# Nanobody mutants against a Psychrobacter methyltransferase

The target is methylated-DNA--protein-cysteine methyltransferase from Psychrobacter.

Target sequence: MIVTKVALSDITNDNPPLSSDAALVLASHTVGGTAKLIWCNWLAADECWQDKIKLKALAKHYKLDEPLDSSGLKFVPLEQLDANDSEQQLLLTAVAQMQEYLQGRRQDFDLPLDVSLGTPFQQQVWQALLDINHGETISYKTLAECVNNPKGYRAVANANGKNPLSIIIPCHRVIASDGKLGGYTGGLDKKEHLLALECIKVNP

Starting nanobody, numbered sequentially along the chain: QLQLVESGGGLVQAGGSLRLSCTASGSVTLEGWFRQGPGKEREFVAVILTIGGIAYYVDSVKGRFTISRDNAKNTLYLQMNSLKSEDTAVYYCAAIATNSATDWYWGKGTRVTVSS

Co-folded model of the target and the binder:
């Protein structure tokens, strides 16, 4: 398992609309002989990447050796990623696609993902999110209907908020039925930015 | 099918310079140079993000090699300065196509020989 961090100021346009200290934490792991992206999440300036990754849950799920910092999990700074290593090369590709998306040059991500850490219900919700096209939104009510739980809007909202792959799994494309933003785990400023990038208008 | 065409390999004396070129037939997201020395595994040399020009190097070439890209010509370059005998290898251009996540497309390689 490889973890890296990328500052948004390094991968956005010269006039970034987000805070200059906003960052993403990404992780890759080999699953079934193939490198998969397993984590992508927002990191605030005062946060450690370890706090954003559920290390115990990841270690248990992917059966990493203990102690994690000696054999199972490695942090590699973005500038030190080795493109000859399949897990590290996947992180470089993910950062490159993220840069294209944040600059308005990419609408869809083409990355091998693993979301098996989630419950079957969470995975259902995240798969439904992947079907939402760039520039389009659905309501939490519609999302609940898509996963055959039409009265479970709180359950789908909770699963939406536990998205392990922010931006790549487009949980930001789900809004309230009245057209208001709803919640966002990374903060509403990031959700507003992503929706504006996709030319989506929301109600105040 | 993404195609990569390399040029610029050859024989050079230690301390000399050489410039490799690679032209891609289609859109790429990630591009780079790898090399395979005699009796060695293929190693990463340098990669560049197509947008923004952020470059990554193996430690052994930092400060001597410069990767760059001419986006208008869809052409990747490797400027190799202060060449050493250890740099003797077949150099491969490699790319991730815009519609591919993990599959490297490879050039046929260009031979670089550094004589002492």
């Amino acid at each position: 398992m490889i973890v890296t961090k990328v500052a948004l100021s390094d991968i956005t346009n010269d006039n970034p609309p987000l805070s200059s200290d906003a960052a993403l934490v990404l992780a890759s792991h080999t699953v079934g002989g193939t490198a998969k992206l397993i984590w992508c999440n927002w990191l605030a300036a005062d946060e450690c990447w370890q706090d954003k990754i559920k290390l115990k849950a990841l270690a248990k799920h992917y059966k990493l050796d203990e102690p994690l910092d000696s054999s199972g999990l490695k942090f590699v700074p973005l500038e030190q990623l080795d493109a000859n290593d399949s897990e590290q090369q996947l992180l470089l590709t993910a950062v490159a696609q993220m840069q294209e998306y944040l600059q308005g040059r990419r609408q869809d991500f083409d990355l091998p993902l693993d979301v098996s850490l989630g419950t079957p219900f969470q995975q259902q919700v995240w798969q439904a999110l992947l079907d939402i096209n760039h520039g389009e939104t659905i309501s939490y009510k519609t999302l609940a209907e898509c996963v055959n739980n039409p009265k479970g809007y709180r359950a789908v909202a909770n699963a939406n908020g536990k998205n392990p792959l922010s931006i790549i799994i487009p949980c930001h494309r789900v809004i309230a039925s009245d057209g208001k933003l709803g919640g966002y785990t990374g903060g509403l400023d990031k959700k507003e930015h992503l929706l504006a990038l996709e030319c989506i208008k929301v109600n105040p | 099918q993404l195609q990569l065409v390399e040029s610029g390999g050859g024989l050079v004396q230690a301390g000399g310079s050489l410039r490799l070129s690679c032209t891609a037939s289609g859109s790429v997201t990630l591009e780079g140079w790898f090399r395979q020395g005699p009796g060695k595994e293929r190693e990463f040399v340098a990669v560049i993000l197509t947008i923004g020009g952020i470059a990554y190097y193996v430690d052994s070439v930092k400060g001597r090699f410069t990767i760059s890209r001419d986006n208008a010509k869809n052409t990747l370059y490797l400027q190799m300065n202060s060449l050493k005998s250890e740099d003797t290898a077949v150099y491969y251009c490699a790319a991730i196509a815009t519609n591919s996540a993990t599959d490297w497309y490879w050039g046929k390689g260009t031979r670089v020989t550094v004589s002492s």

All the structures and binding effects described here are computed predictions rather than measurements.

1. We begin with N99→S, at a nanobody asparagine that only grazes the target's D110. Computed binding goes down, so the starting design remains the parent sequence, the best so far and the basis for the next comparison. The mutant cannot be placed reliably on the target, and so faint an original contact does not explain the loss.

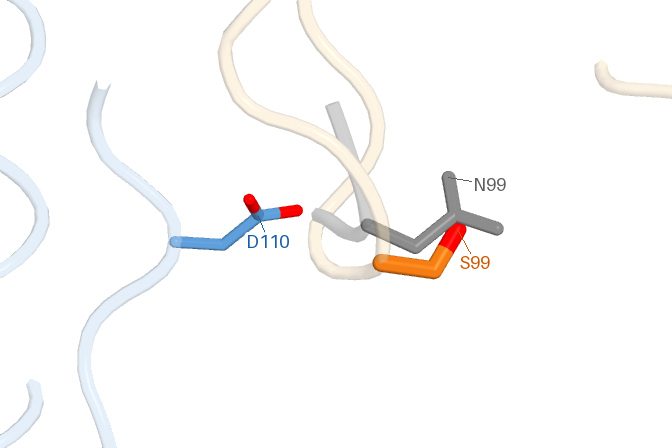
N99→S near target D110, with the old side chain in gray, the new one in orange and the target in blue. Each close-up shows one of several predicted models, with close polar atoms joined by dashes; the discussion ignores those that don't recur across predictions.

2. Next is S100→R + A101→R. The serine brushes target Q97 and D110, while the alanine rests against target D110 and L111. The pair comes out behind in the prediction, with no dependable binding arrangement. Two long, charged side chains may be too much to accommodate, even beside an aspartate, but we cannot separate their effects.

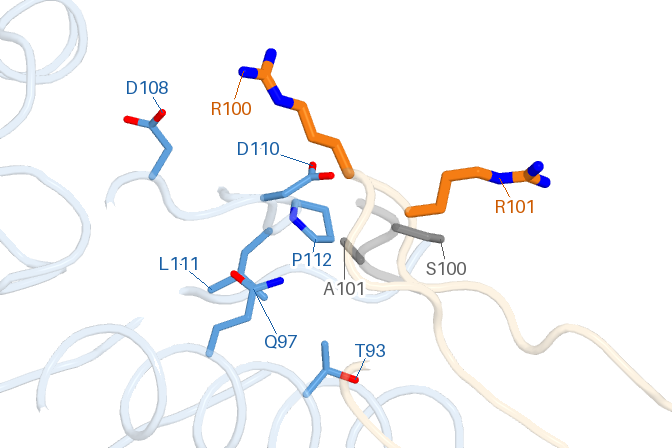
S100→R + A101→R, laid onto the parent's pose, with target T93, Q97, D108, D110, L111 and P112.

3. T102→Y replaces a threonine that lies against the target's P112. This mutant is a poorer predicted binder, and we set it aside. Its placement is uncertain; possibly an aromatic ring needs more room than there is beside the proline.

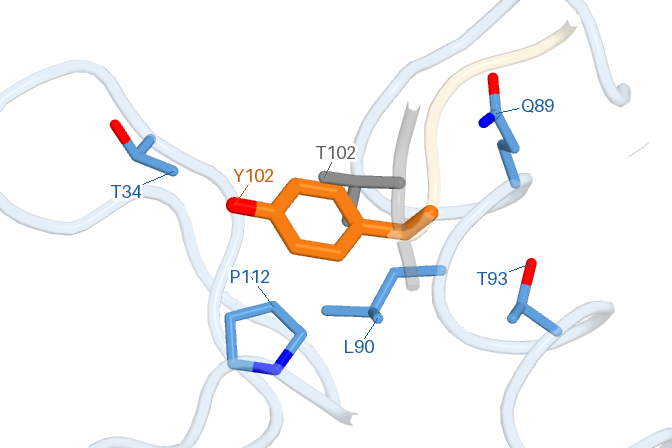
T102→Y among target T34, Q89, L90, T93 and P112.

4. With L30→Y, we change a leucine in hydrophobic contact with L92 on a target helix. The mutation is expected to reduce affinity, so the parent sequence stands. No trustworthy contacts emerge for tyrosine, whose larger, more rigid side chain may fit poorly against the helix.

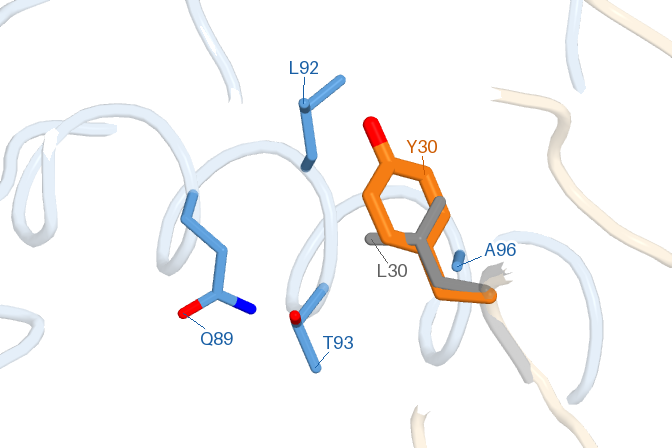
L30→Y, superimposed on the parent's pose, beside target Q89, L92, T93 and A96.

5. Now consider I51→L. The isoleucine sits against target Q99, E100 and R105 and has a backbone hydrogen bond with Q99. Computed binding goes up sharply, and this becomes the parent sequence. Leucine keeps those neighbors and adds target Q103. The backbone bond shifts to the nanobody's G52, and its T29 gains contact with target Q97. Isoleucine branches right beside the backbone, so removing that branch plausibly lets the loop settle more comfortably.

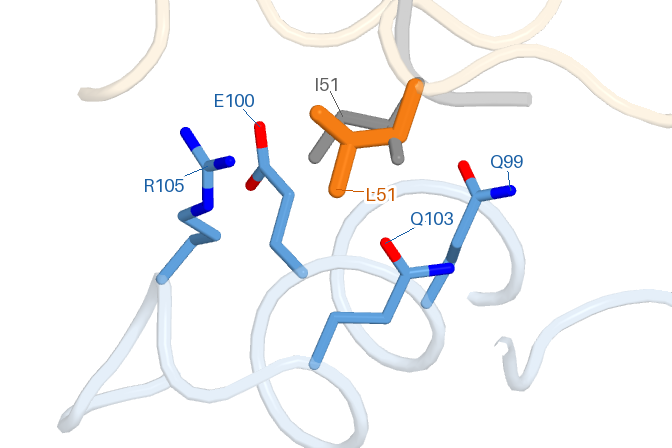
I51→L with target Q99, E100, Q103 and R105.

6. T29→K alters a threonine that contacts target A96, Q97 and E100 and forms hydrogen bonds with E100 and R106. The mutant comes out far behind in the prediction and is dropped. It has no convincing docked position. Lysine might seem a natural partner for glutamate, but it probably cannot reproduce threonine's compact hydrogen bonding, and the nearby arginine could repel it.

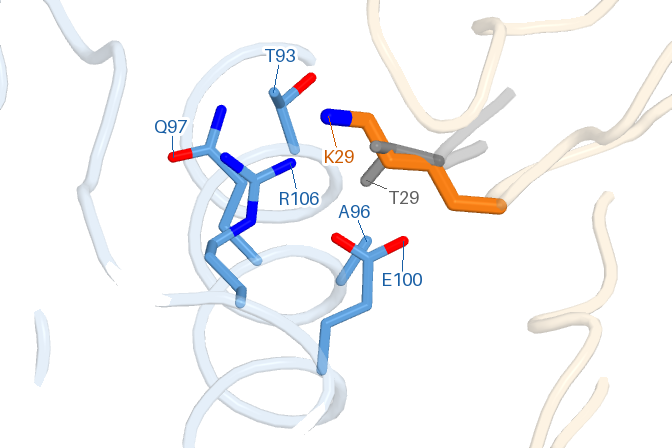
T29→K facing target T93, A96, Q97, E100 and R106.

7. In I54→L, the original side chain leans on the target's D10. The swap is predicted to boost binding, and we carry it forward. Leucine touches the same aspartate. Elsewhere, nanobody L49 picks up target V95, and the backbone bond with target Q99 moves from nanobody G52 to L51. The benefit may therefore come indirectly, through an adjustment of the loop.

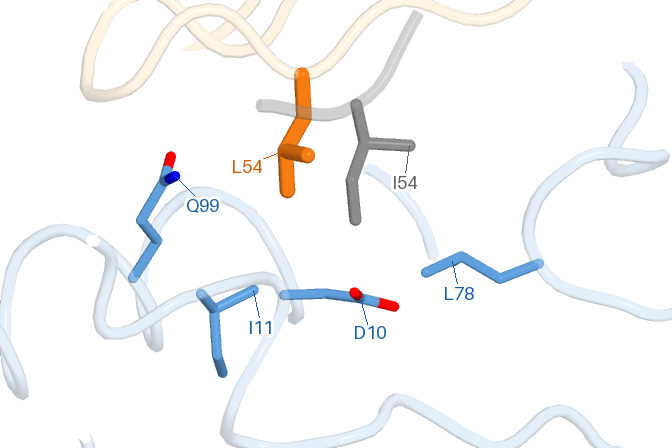
I54→L alongside target D10, I11, L78 and Q99.

8. We turn to A101→V, where the alanine now nestles against target L111 and P112. Computed binding goes down, so alanine stays. Valine still reaches P112 but trades L111 for target D110. Its extra methyl groups may keep the loop from lying close, exchanging a hydrophobic neighbor for a charged one.

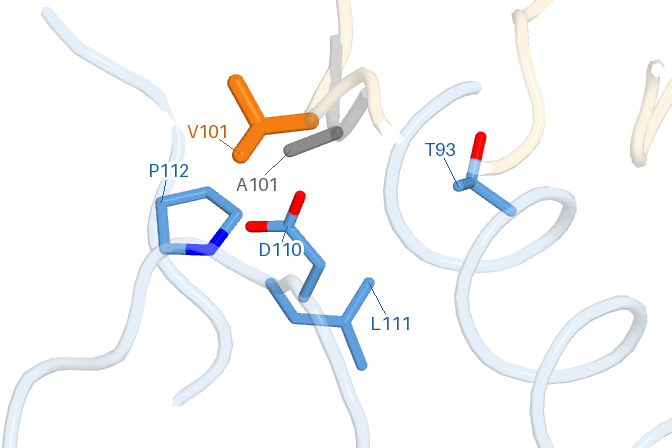
A101→V beside target T93, D110, L111 and P112.

9. L51→G + S100→G removes two side chains. The leucine contacts target Q99, E100, Q103 and R105, with a backbone bond to Q99; the serine only skims target T93, Q97 and D110. Predicted binding is essentially unchanged, and we keep the parent sequence. Nanobody G51 loses the packing but has backbone hydrogen bonds with Q99 and Q103, while G100 barely reaches D110. The nanobody's T102 also gains a backbone bond with target Q89. These bonds may offset the lost packing.

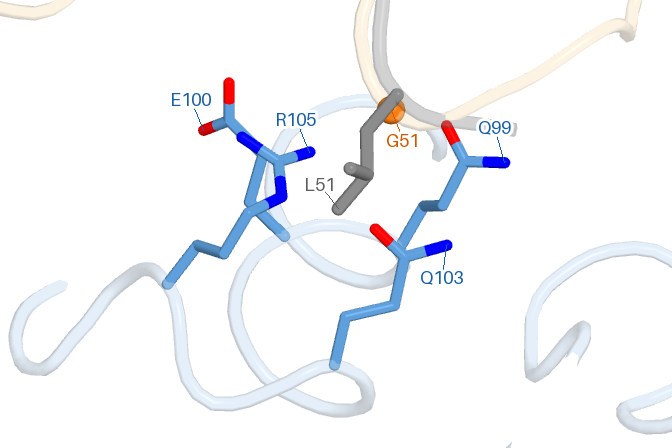
The L51→G mutation of this pair, with target Q99, E100, Q103 and R105.

10. Then comes G52→D + W104→Y. The glycine lightly touches target N13 and Q99, and the tryptophan lies against target Q89. Together the mutations are predicted to diminish binding greatly, and neither is kept. The modelled complex is unreliable. Losing glycine's flexibility or tryptophan's broad ring could be responsible, but this mutant cannot tell us which.

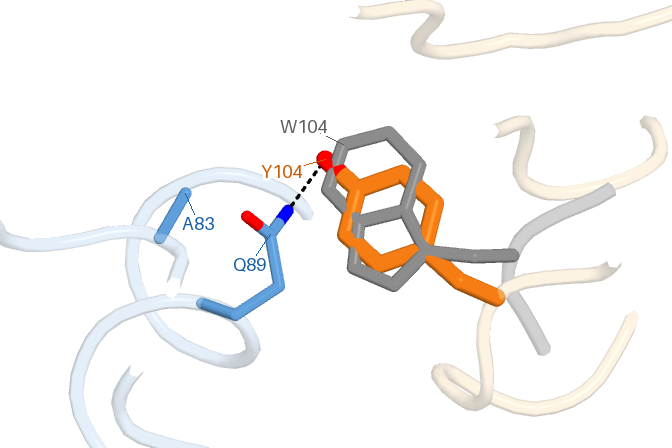
The W104→Y mutation of this pair, with target A83 and Q89.

11. Here is L51→G alone, again removing the leucine that meets target Q99, E100, Q103 and R105. It comes out about level in the prediction, and leucine is retained. Glycine makes backbone hydrogen bonds with target N13, Q99 and Q103, and nanobody G52 adds one with Q99. Since glycine and leucine both serve, the earlier gain here probably owes more to losing isoleucine's branch than to leucine's bulk.

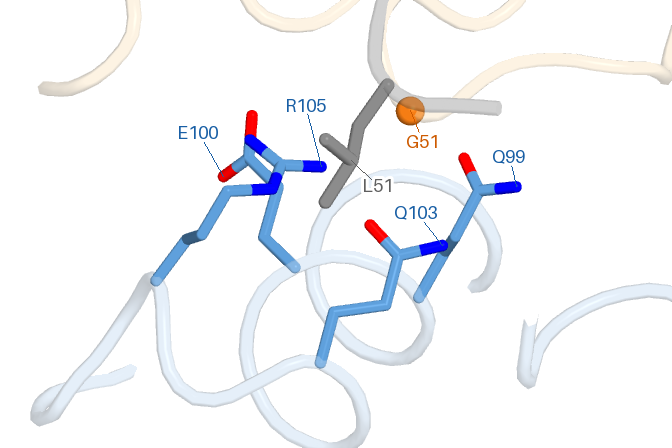
L51→G on its own, near target Q99, E100, Q103 and R105.

12. L30→I revisits the leucine that rests on target L92. The result is a much poorer predicted binder, which we discard. Yet isoleucine keeps L92 and also reaches target T93 and A96, so the contacts do not account for the drop. Taken with the tyrosine mutant, this suggests that leucine's particular shape matters here.

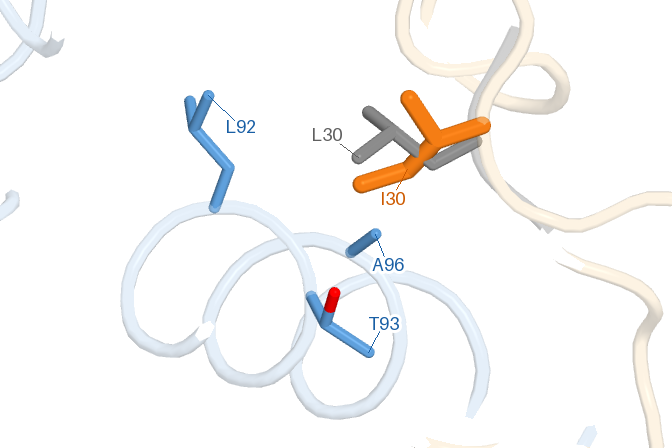
L30→I against target L92, T93 and A96.

13. V28→A trims a valine in only marginal contact with target E100. This is expected to enhance affinity, and it joins the parent sequence. Alanine's contact is just as marginal, while the backbone bond with target Q99 passes from nanobody L51 to G52. An indirect effect on loop positioning is possible, though the local contacts offer no explanation.

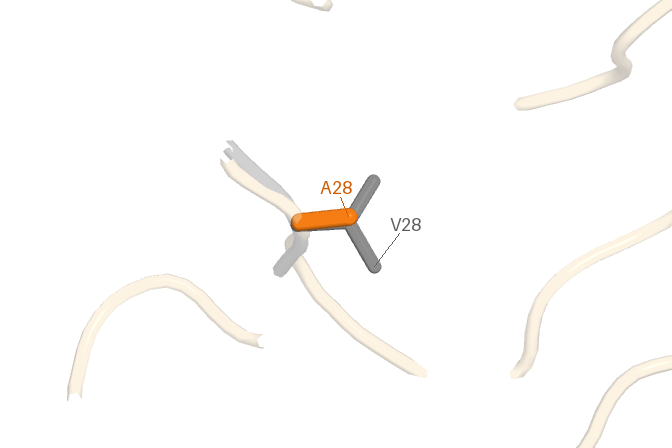
V28→A, with no target residue near enough to be drawn.

14. Take V47→Y + A101→V. The valine at 47 scarcely meets target L92, whereas the alanine sits against target L111 and P112 and now has backbone hydrogen bonds with target Q89 and T93. Computed binding goes down steeply, leaving the parent sequence in place. No credible bound arrangement is found. Valine at 101 is already unfavorable alone in an earlier parent, but the tyrosine's share is not isolated.

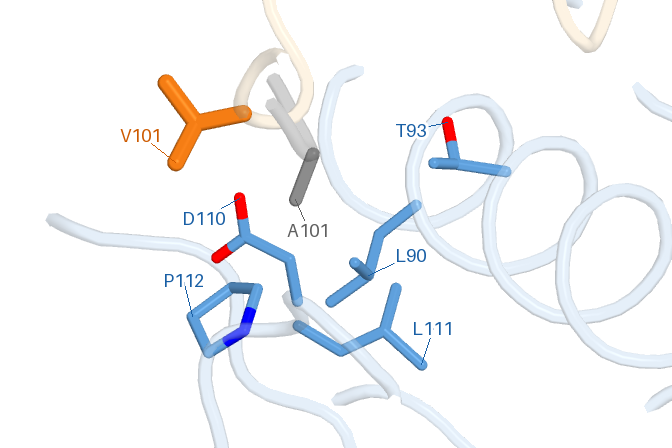
The A101→V mutation of this pair, among target L90, T93, D110, L111 and P112.

15. In L49→F + Y56→L, the original leucine contacts target V95 and A96, and the tyrosine contacts target L78, E79 and L92. The mutant comes out ahead in the prediction, and both mutations are kept. Nanobody F49 spans target L92, V95, A96 and Q99, while nanobody L56 meets target E79, L81 and L92. Target N84 gains a backbone bond with nanobody F44 and loses contact with nanobody F34. The pair may cover the hydrophobic helix face more snugly, though neither mutation can be credited alone.

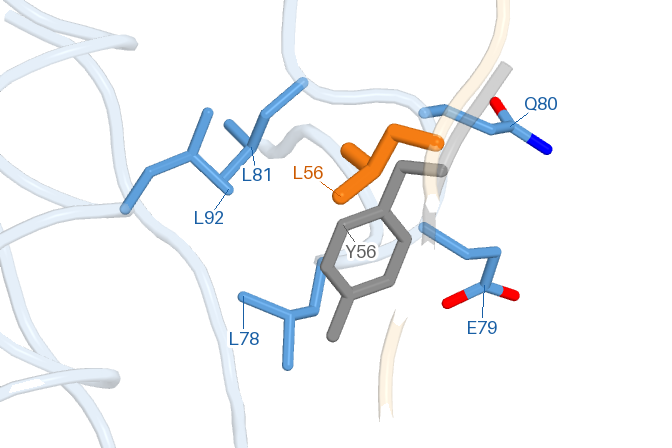
The Y56→L mutation of this pair, with target L78, E79, Q80, L81 and L92.

That last mutant is the best of the series and a far better predicted binder than the start. It carries V28→A + L49→F + I51→L + I54→L + Y56→L.

Final sequence: QLQLVESGGGLVQAGGSLRLSCTASGSATLEGWFRQGPGKEREFVAVIFTLGGLALYVDSVKGRFTISRDNAKNTLYLQMNSLKSEDTAVYYCAAIATNSATDWYWGKGTRVTVSS

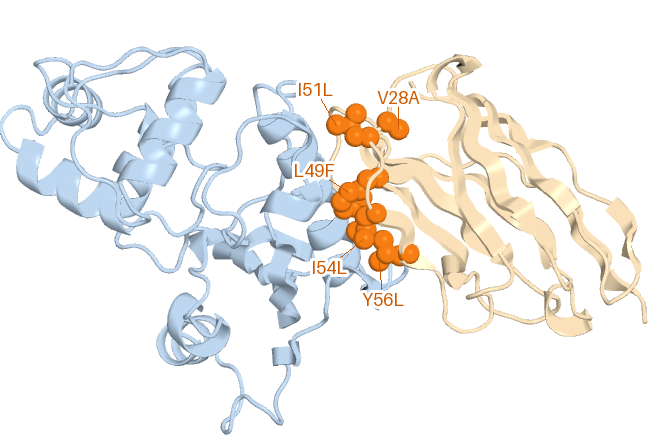
The whole final complex, with the target in pale blue, the nanobody in pale orange and the side chains that differ from the start as orange spheres.

So what does this target want from a binder? The predictions favor well-fitted hydrophobic cover for the target's L92, V95 and A96, supplied by nanobody L30 and by the F49 and L56 pair. They also favor leucine at nanobody position 54, which ends up against target L78, and alanine over valine at 28. Position 51 accepts leucine or glycine, in a loop that makes backbone hydrogen bonds with target Q99.

Around that patch, the predictions favor small residues. Nanobody T29 hydrogen-bonds to target E100 and R106, and nanobody A101 fits against target L111 and P112 while its backbone bonds with Q89 and T93. The nanobody's F44, T98, S100 and W104 complete the modelled interface.

On the nanobody, the predictions argue against isoleucine at 30, 51 or 54, lysine at 29, serine at 99, and added bulk at 30, 101 or 102. Side-chain shape appears to matter more here than simply touching more of the target.